# Reading a Binder Against Ribosomal Subunit Interface Protein

The target is ribosomal subunit interface protein from the Parcubacteria group, and the binder is a minibinder of 90 residues.

Target sequence: MTIRINTQNITLAPDVQAYIEEKINKVTHILEPLGAYVRITKNTHHRKGNVLSMEVELHVPKKIIKATVQNFSDIHAGVDLVREKLRKQISKYKARTKSSGTKRLNQ

Starting binder sequence: SLKELERRLIAAVEKYKNKPDKMEEFGNIAVPIIEEAIEEAKSKSMDDQVTVAMGMVDALDDVKKAIARPKVSAMVNQLFKLVAEILDVQ

This is the structural model for those sequences.
Amino acid sequence: MTIRINTQNITLAPDVQAYIEEKINKVTHILEPLGAYVRITKNTHHRKGNVLSMEVELHVPKKIIKATVQNFSDIHAGVDLVREKLRKQISKYKARTKSSGTKRLNQ
Amino acid sequence: SLKELERRLIAAVEKYKNKPDKMEEFGNIAVPIIEEAIEEAKSKSMDDQVTVAMGMVDALDDVKKAIARPKVSAMVNQLFKLVAEILDVQ
Repeated sequence: MTIRINTQNITLAPDVQAYIEEKINKVTHILEPLGAYVRITKNTHHRKGNVLSMEVELHVPKKIIKATVQNFSDIHAGVDLVREKLRKQISKYKARTKSSGTKRLNQ
Repeated sequence: SLKELERRLIAAVEKYKNKPDKMEEFGNIAVPIIEEAIEEAKSKSMDDQVTVAMGMVDALDDVKKAIARPKVSAMVNQLFKLVAEILDVQ
């Protein structure tokens, strides 16, 4: 699926954008979200250090699965970190859906 | 264990990702591994299920990228659907 990437105070090289799209799009094979959105922000009030943040939203029926990582300097590392948080959020989402809707299944 | 089944799939991917004419053999190996993972998933935490499913998708995508052929892509896409069943056990 198409991953929408928005940036604030930073411009992504095409190979970096493709990397983010690839890594986040793999998650969609196991969840099938209605939409997937990435926001990358550079904090311009600091002159050096870990100034990047990344937020991913997976839009599913009636819920947004969201993961945020902050204070990193390498986008590849940021993507790895946000995928781990997404994994945990997907686990919580699936566990809630199973526990509340197991008998309902809406056959 | 789900981790062992994931390792077995990764090993199969590494063996076959450079052998485009052996993709039927790869499928015959991969499908039973994923089906066993679906069965084992019924007794595992959701966290373990999602971890394995994401790892298996990552591995299978290596085949799809390494062997950019429509027939191989179609087979890998079917394997993605099978992996997703790990998360959909009832």

Every structure and every verdict on binding here comes from computed models of the complex, not from measurement.

## Helix 4 beside the target's His29

I hope you don't mind my asking, but does F80H reduce how well the binder holds onto the target? Yes, the predicted hold is greatly reduced, and the starting design stays as our reference. The binder's Phe80 sits on helix 4 and rests its ring against the target's His29. With His80 the model no longer places the binder with confidence, so there are no new contacts to read. A likely reason is that histidine is smaller and more polar than phenylalanine, and so offers less greasy surface.

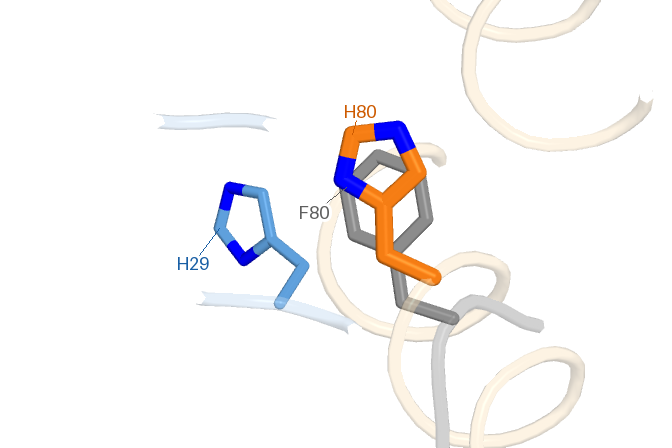
Close-up of F80H, with the old side chain in gray, the new one in orange and the target's His29 in blue. Each close-up shows one of several predicted models, with close polar atoms joined by dashes; the text counts only contacts that most of the models share.

Could you kindly advise me whether V50N/T51Q/F80M weakens or strengthens the grip of this binder on the target? It weakens it, by a wide margin in the prediction, and the reference is kept. On helix 3, the binder's Val50 packs against the target's Arg87, Ile90 and Ser91, while Thr51 hydrogen-bonds to Arg87. Phe80 covers the target's His29, as before. The variant has no trustworthy placement, so the fate of these contacts is unknown. Asn50 puts a polar group where a greasy one had been, which may hurt, but three edits moved together and none can be singled out.

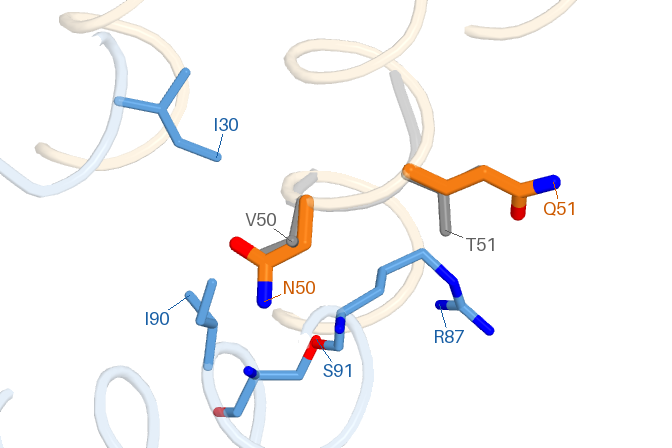
Close-up of V50N and T51Q, laid onto the earlier design's pose, with the target's Ile30, Arg87, Ile90 and Ser91.

## Along helix 3 and down to the tail

Is this binder improved by M54R/D61Q/V89F? It appears not; predicted binding worsens severely, and the reference stands. The binder's Met54, on helix 3, packs against the target's Ile30 and Arg87. Further along, Asp61 forms a salt bridge with the target's Lys26, though it also lies near the like-charged Glu22. Val89, in the closing loop, hydrogen-bonds through its backbone to the target's Lys98. The model gives the variant no dependable pose. One plausible cost is Arg54, which brings a positive charge towards the target's Arg87, yet the trial cannot separate it from its two companions.

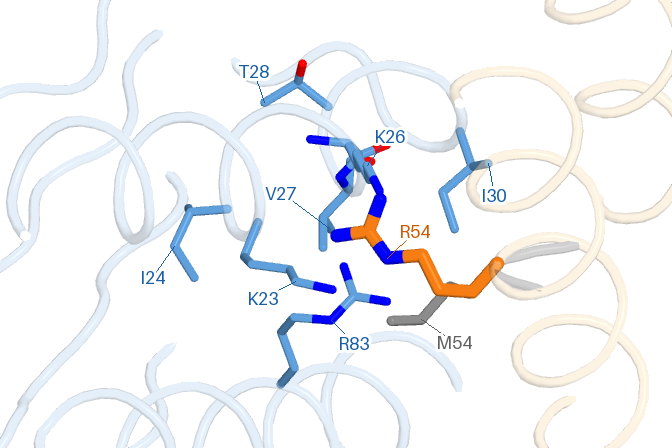
Close-up of M54R, laid onto the earlier design's pose, with the target's Lys23, Ile24, Lys26, Val27, Thr28, Ile30 and Arg83.

Would A84Y leave the binder binding the target any differently from the reference? Yes, far more weakly, according to the prediction, so the edit is dropped. The binder's Ala84 is on helix 4, where it only just reaches the target's His29. Once Tyr84 takes its place, the modelled complex loses its confident arrangement. The edit is alone here, so the loss belongs to it, and size is the natural suspect: tyrosine is much bulkier than alanine, and there may be no room for it.

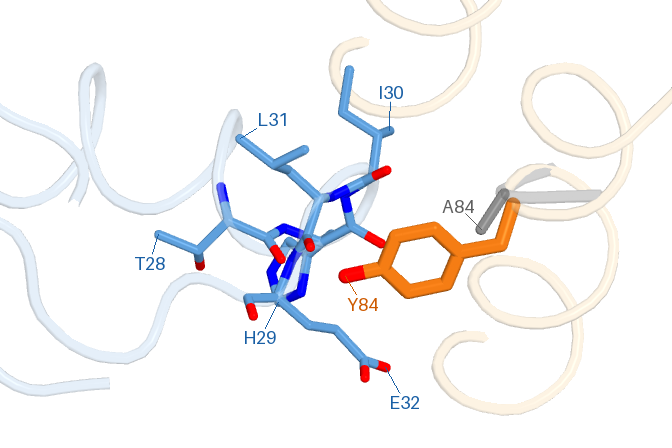
Close-up of A84Y, laid onto the earlier design's pose, with the target's Thr28, His29, Ile30, Leu31 and Glu32.

## Helix 2, and the acids of helix 3

So if I introduce P32S, does binding go down? No, it goes up in the prediction, by a clear step, and the design with Ser32 becomes the new reference. Position 32 is on the binder's helix 2 and has no steady contact with the target, either as proline or as serine. What changes is elsewhere: the binder's Asp88, near the end of helix 4, now forms a salt bridge with the target's Lys94. Proline tends to disturb a helix, so serine may let the binder's own fold settle better, though the contacts cannot prove it.

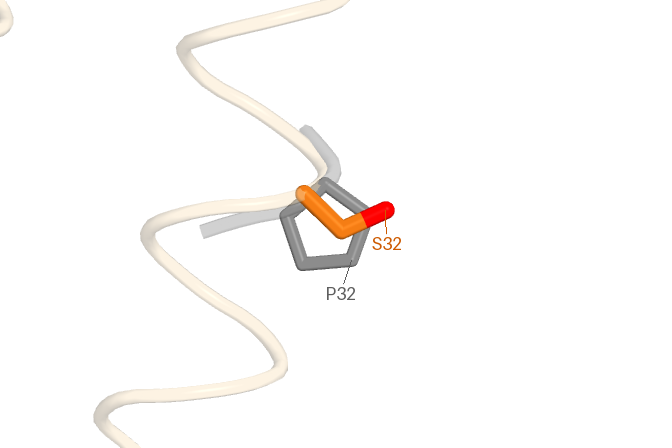
Close-up of P32S, where no target residue is close enough to be drawn.

I hope you don't mind my asking, but does M54V/D58S/F80L reduce how well the binder holds onto the target? Yes, the expected hold drops steeply, and the reference is unchanged. In the reference, the binder's Met54 packs on the target's Ile30 and Arg87, Asp58 makes a salt bridge with Arg83, and Phe80 lies against His29. None of these can be traced in the variant, whose modelled position is not reliable. Ser58 has no charge with which to answer Arg83, and Val54 and Leu80 are both smaller than what they replace. Any of the three could be to blame.

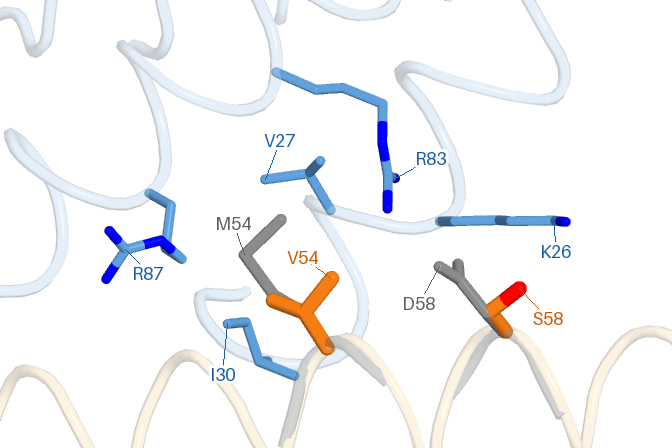
Close-up of M54V and D58S, laid onto the earlier design's pose, with the target's Lys26, Val27, Ile30, Arg83 and Arg87.

Could you kindly advise me whether D61N weakens or strengthens the grip of this binder on the target? It weakens it, and the predicted loss is large, so Asp61 remains in the reference. This residue of helix 3 packs against the target's Lys26 and has the target's Glu22 close by. One might hope that removing the charge would ease the repulsion from Glu22. Instead the model loses its confident pose. The single edit suggests that a negative charge beside Lys26 is worth more than relief from Glu22.

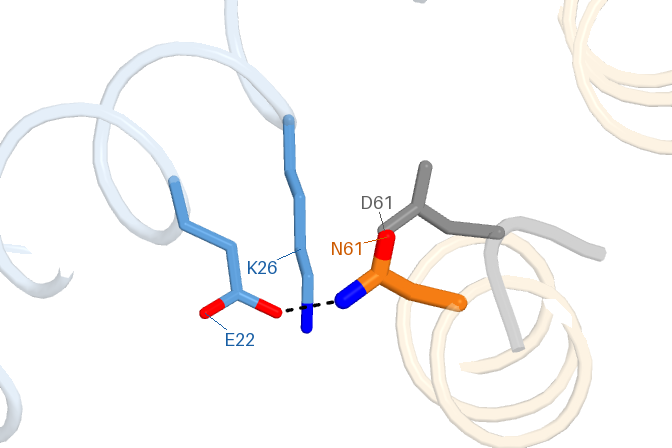
Close-up of D61N, with the target's Glu22 and Lys26.

## Helix 1, the start of helix 3 and a loop

Is this binder improved by I10V/Q49R/A68K? It appears so, and by a large margin in the prediction; this design becomes the reference. Position 10 on helix 1 and position 68 in a loop have no steady contact with the target before or after. On helix 3, Gln49 grazes the target's Lys98, and Arg49 sits near that same lysine, like charge beside like charge. Meanwhile the backbone of the binder's Asp47 gains a hydrogen bond to the target's Ser91, and Met46 stops packing on Lys98. These contacts do not account for so big a gain, and the three edits must share the credit.

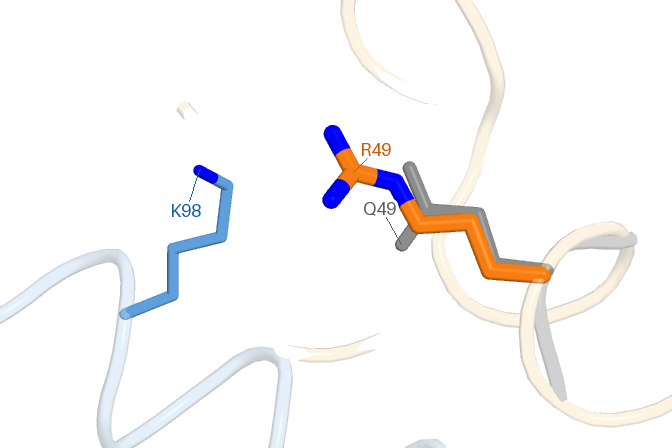
Close-up of Q49R, with the target's Lys98.

## The acidic side of helix 3

Would D58E leave the binder binding the target any differently from the reference? Yes, much more weakly, the prediction says, and the reference keeps Asp58. Yet the listed contact is the same: Asp58 forms a salt bridge with the target's Arg83, and so does Glu58. The contacts therefore do not explain the fall. Glutamate carries the same charge on a longer side chain, so the extra length may be what this spot tolerates poorly.

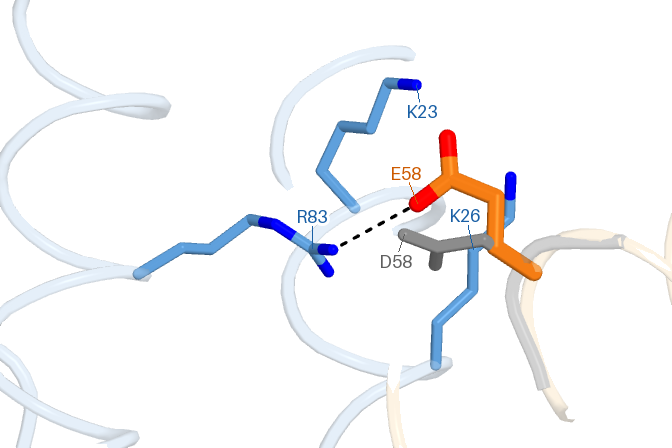
Close-up of D58E, with the target's Lys23, Lys26 and Arg83.

So if I introduce D58E/F80Y/A84W, does binding go down? Yes, it drops sharply in the prediction, and the reference carries on. The binder's Asp58 pairs with the target's Arg83, Phe80 packs on His29, and Ala84 now packs on Ile30. With all three replaced, the model finds no pose to trust. Trp84 is far larger than alanine, and crowding is a fair guess. D58E, though, has already proved costly in the predictions by itself, so this trial cannot tell us what Tyr80 or Trp84 would do alone.

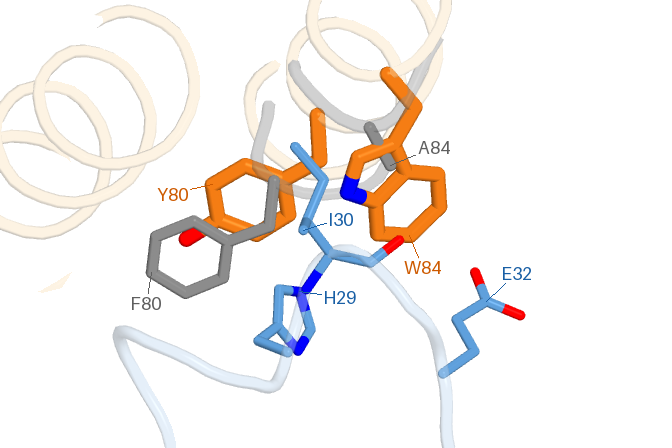
Close-up of A84W and F80Y, with the target's His29, Ile30 and Glu32.

I hope you don't mind my asking, but does D48E reduce how well the binder holds onto the target? No, the hold is essentially unaffected in the prediction, and the reference is retained. Asp48 is on helix 3 but has no steady contact with the target, and Glu48 has none either. The charge is kept and only the length changes, in a place where the target seems not to notice.

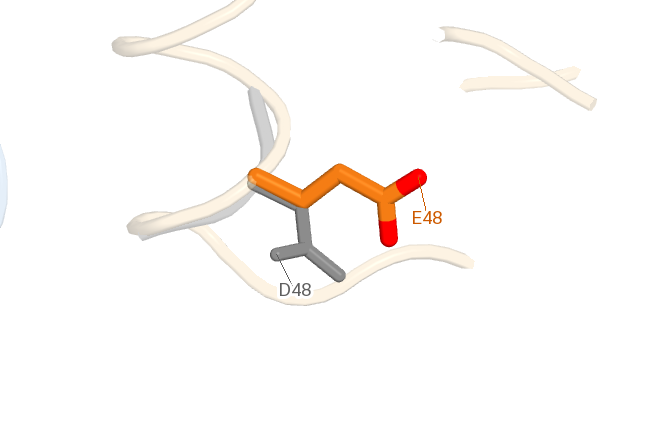
Close-up of D48E, where no target residue is close enough to be drawn.

## The greasy middle of helix 3

Could you kindly advise me whether M54L weakens or strengthens the grip of this binder on the target? It weakens it, heavily by the model's reckoning, and Met54 stays in the reference. This is a puzzle worth pausing over. Met54 packs on the target's Ile30 and Arg87; Leu54 keeps both and adds Val27. The binder's Asp47 and Asp58 even gain salt bridges, with the target's Arg87 and Lys26. The contact list looks richer, yet the verdict is poor, and the contacts do not say why. Perhaps the branched leucine fits less easily than the flexible methionine.

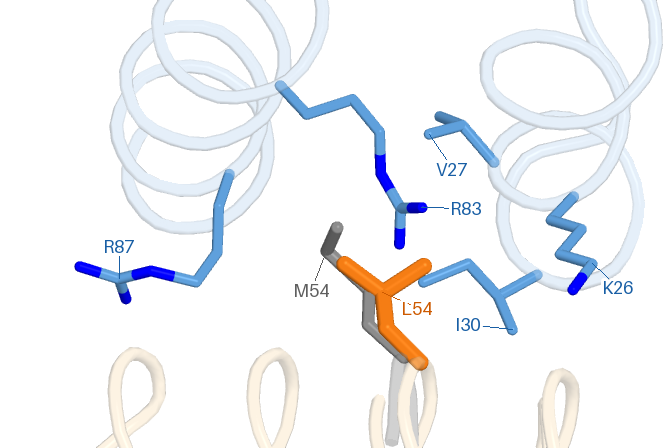
Close-up of M54L, with the target's Lys26, Val27, Ile30, Arg83 and Arg87.

Is this binder improved by V57L? It appears not; predicted binding becomes far worse, and the reference holds its place. Val57, on helix 3, packs on the target's Lys26 and His29. Leu57 gives up both and packs on Ile30 instead. The binder's Ala84 then loses its own contact with Ile30, and Asp47 its backbone hydrogen bond to Ser91, while Asp58 gains a salt bridge with Lys26. The larger leucine probably shifts the neighbouring contacts, and the new salt bridge does not make up for it.

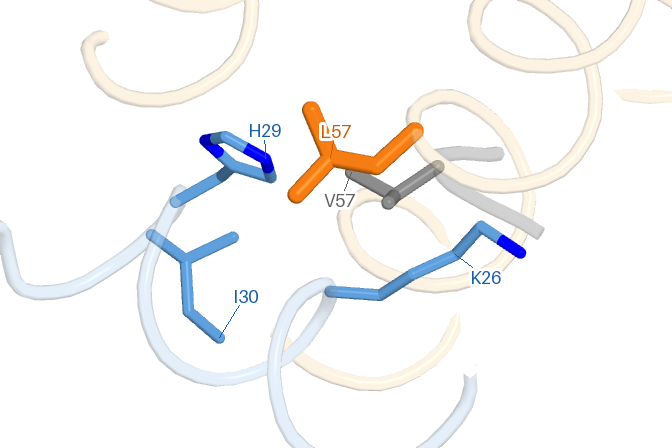
Close-up of V57L, with the target's Lys26, His29 and Ile30.

## Where helices 3 and 4 come together

Would A53T/F80W/A84L leave the binder binding the target any differently from the reference? Yes, far more weakly, as predicted, and the reference is untouched. Some contacts survive or grow: Trp80 still packs on the target's His29, and Thr53 now packs on Ile30, which Ala53 only grazed. But Leu84 merely brushes His29, Ile30 and Glu32, where Ala84 had packed on Ile30. The binder's Asp47 swaps its hydrogen bonds to Ser91 for a salt bridge with Arg87, and Val50 lets go of Arg87. Added bulk may disturb the fit, but no one edit can be held responsible.

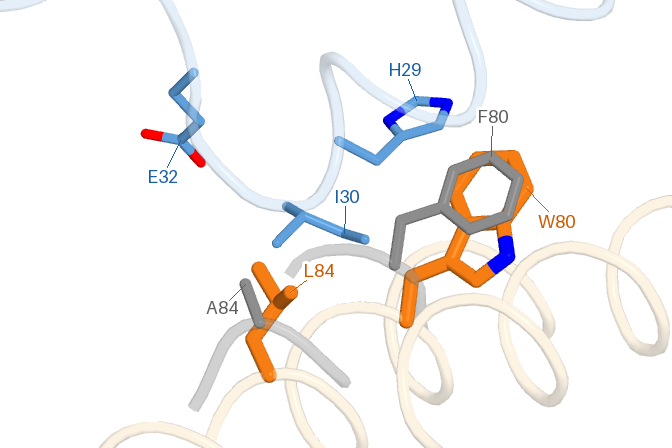
Close-up of A84L and F80W, with the target's His29, Ile30 and Glu32.

So if I introduce D47S/D61R/F80V, does binding go down? Yes, it falls a long way in the prediction, and the reference remains. The binder's Asp47 hydrogen-bonds to the target's Ser91, Asp61 packs on Lys26, and Phe80 on His29. The variant yields no pose firm enough to interpret. Arg61 would set a positive charge beside Lys26, which is likely unfavorable, while Val80 is much smaller than phenylalanine. The shares of blame stay unknown.

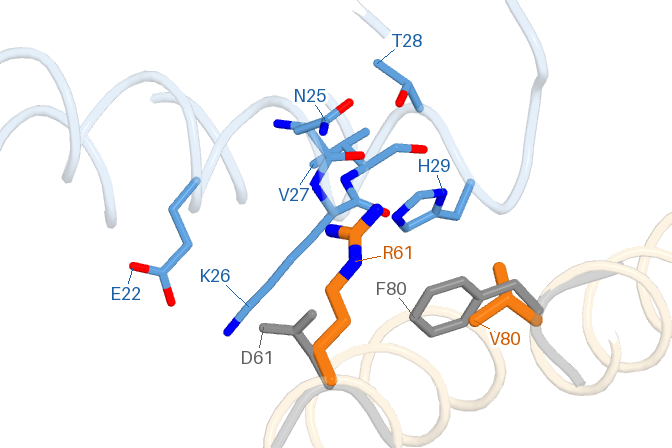
Close-up of D61R and F80V, laid onto the earlier design's pose, with the target's Glu22, Asn25, Lys26, Val27, Thr28 and His29.

## The tail beside the target's Lys98

I hope you don't mind my asking, but does Q90T reduce how well the binder holds onto the target? No, the predicted hold is about the same, and the reference is not replaced. Gln90, the binder's last residue, only skims the target's Lys98, whereas Thr90 packs on it. Elsewhere the binder's Asp58 gains a salt bridge with Lys26, and Lys65 packs on Glu22. These additions bring no predicted benefit, perhaps because contacts at a loose chain end count for little.

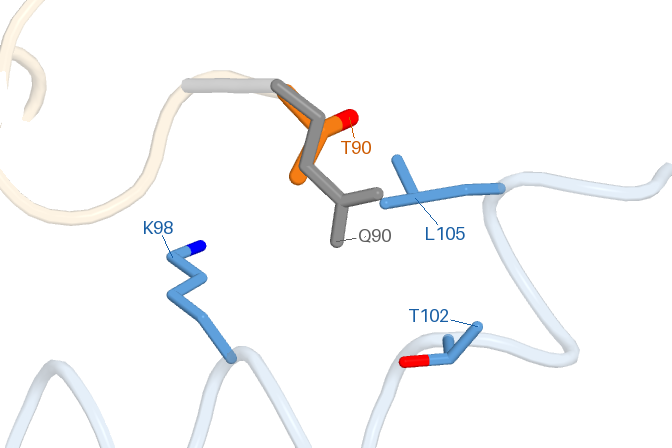
Close-up of Q90T, with the target's Lys98, Thr102 and Leu105.

The overall best is therefore the design carrying P32S/I10V/Q49R/A68K, predicted to bind far better than the start.

Final binder sequence: SLKELERRLVAAVEKYKNKPDKMEEFGNIAVSIIEEAIEEAKSKSMDDRVTVAMGMVDALDDVKKAIKRPKVSAMVNQLFKLVAEILDVQ

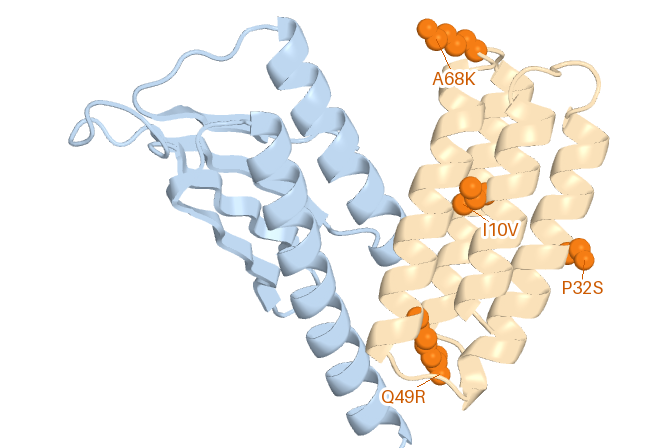
The whole final complex, with the target in pale blue, the binder in pale orange and the side chains that differ from the start as orange spheres.

## What this target wants from a binder

The predictions favor a binder whose helix 3 lies along the target's helices, with helix 4 beside it. The greasy contacts come from Met46, Val50, Met54 and Val57 on helix 3, and from Phe80, Ala84 and Leu87 on helix 4. They meet a surface where Ile30 and His29 sit among lysines and arginines. Fit seems to matter as much as greasiness: Leu54 and Leu57 each fail alone. Phe80 is best left as it is, since His80 fails alone and five other replacements fail in company. Position 84 favors small alanine; Tyr84 fails by itself, and Trp84 and Leu84 fail alongside other edits.

Because the target is rich in positive charge here, the predictions favor acids facing it. Asp58 answers Arg83, and neither longer glutamate nor, in company, uncharged serine serves as well. Asp61 belongs beside Lys26, where losing the charge is costly even with Glu22 near. Asp47 reaches Ser91 and Asp88 reaches Lys94, while Lys65 pairs with Glu22; these look worth keeping, though no trial tests them alone.

What should one avoid? Bulk at position 84, lost charge at 61, and small changes of shape at 54, 57 and 58. Freedom lies at 48 and 90, where the edits tried make little difference. The predicted gains come from edits mostly away from the contacts, at position 32 and in the set at 10, 49 and 68, so the binder's own fold may deserve as much care as its face. And a longer list of contacts, as Leu54 shows, is no promise of a better prediction.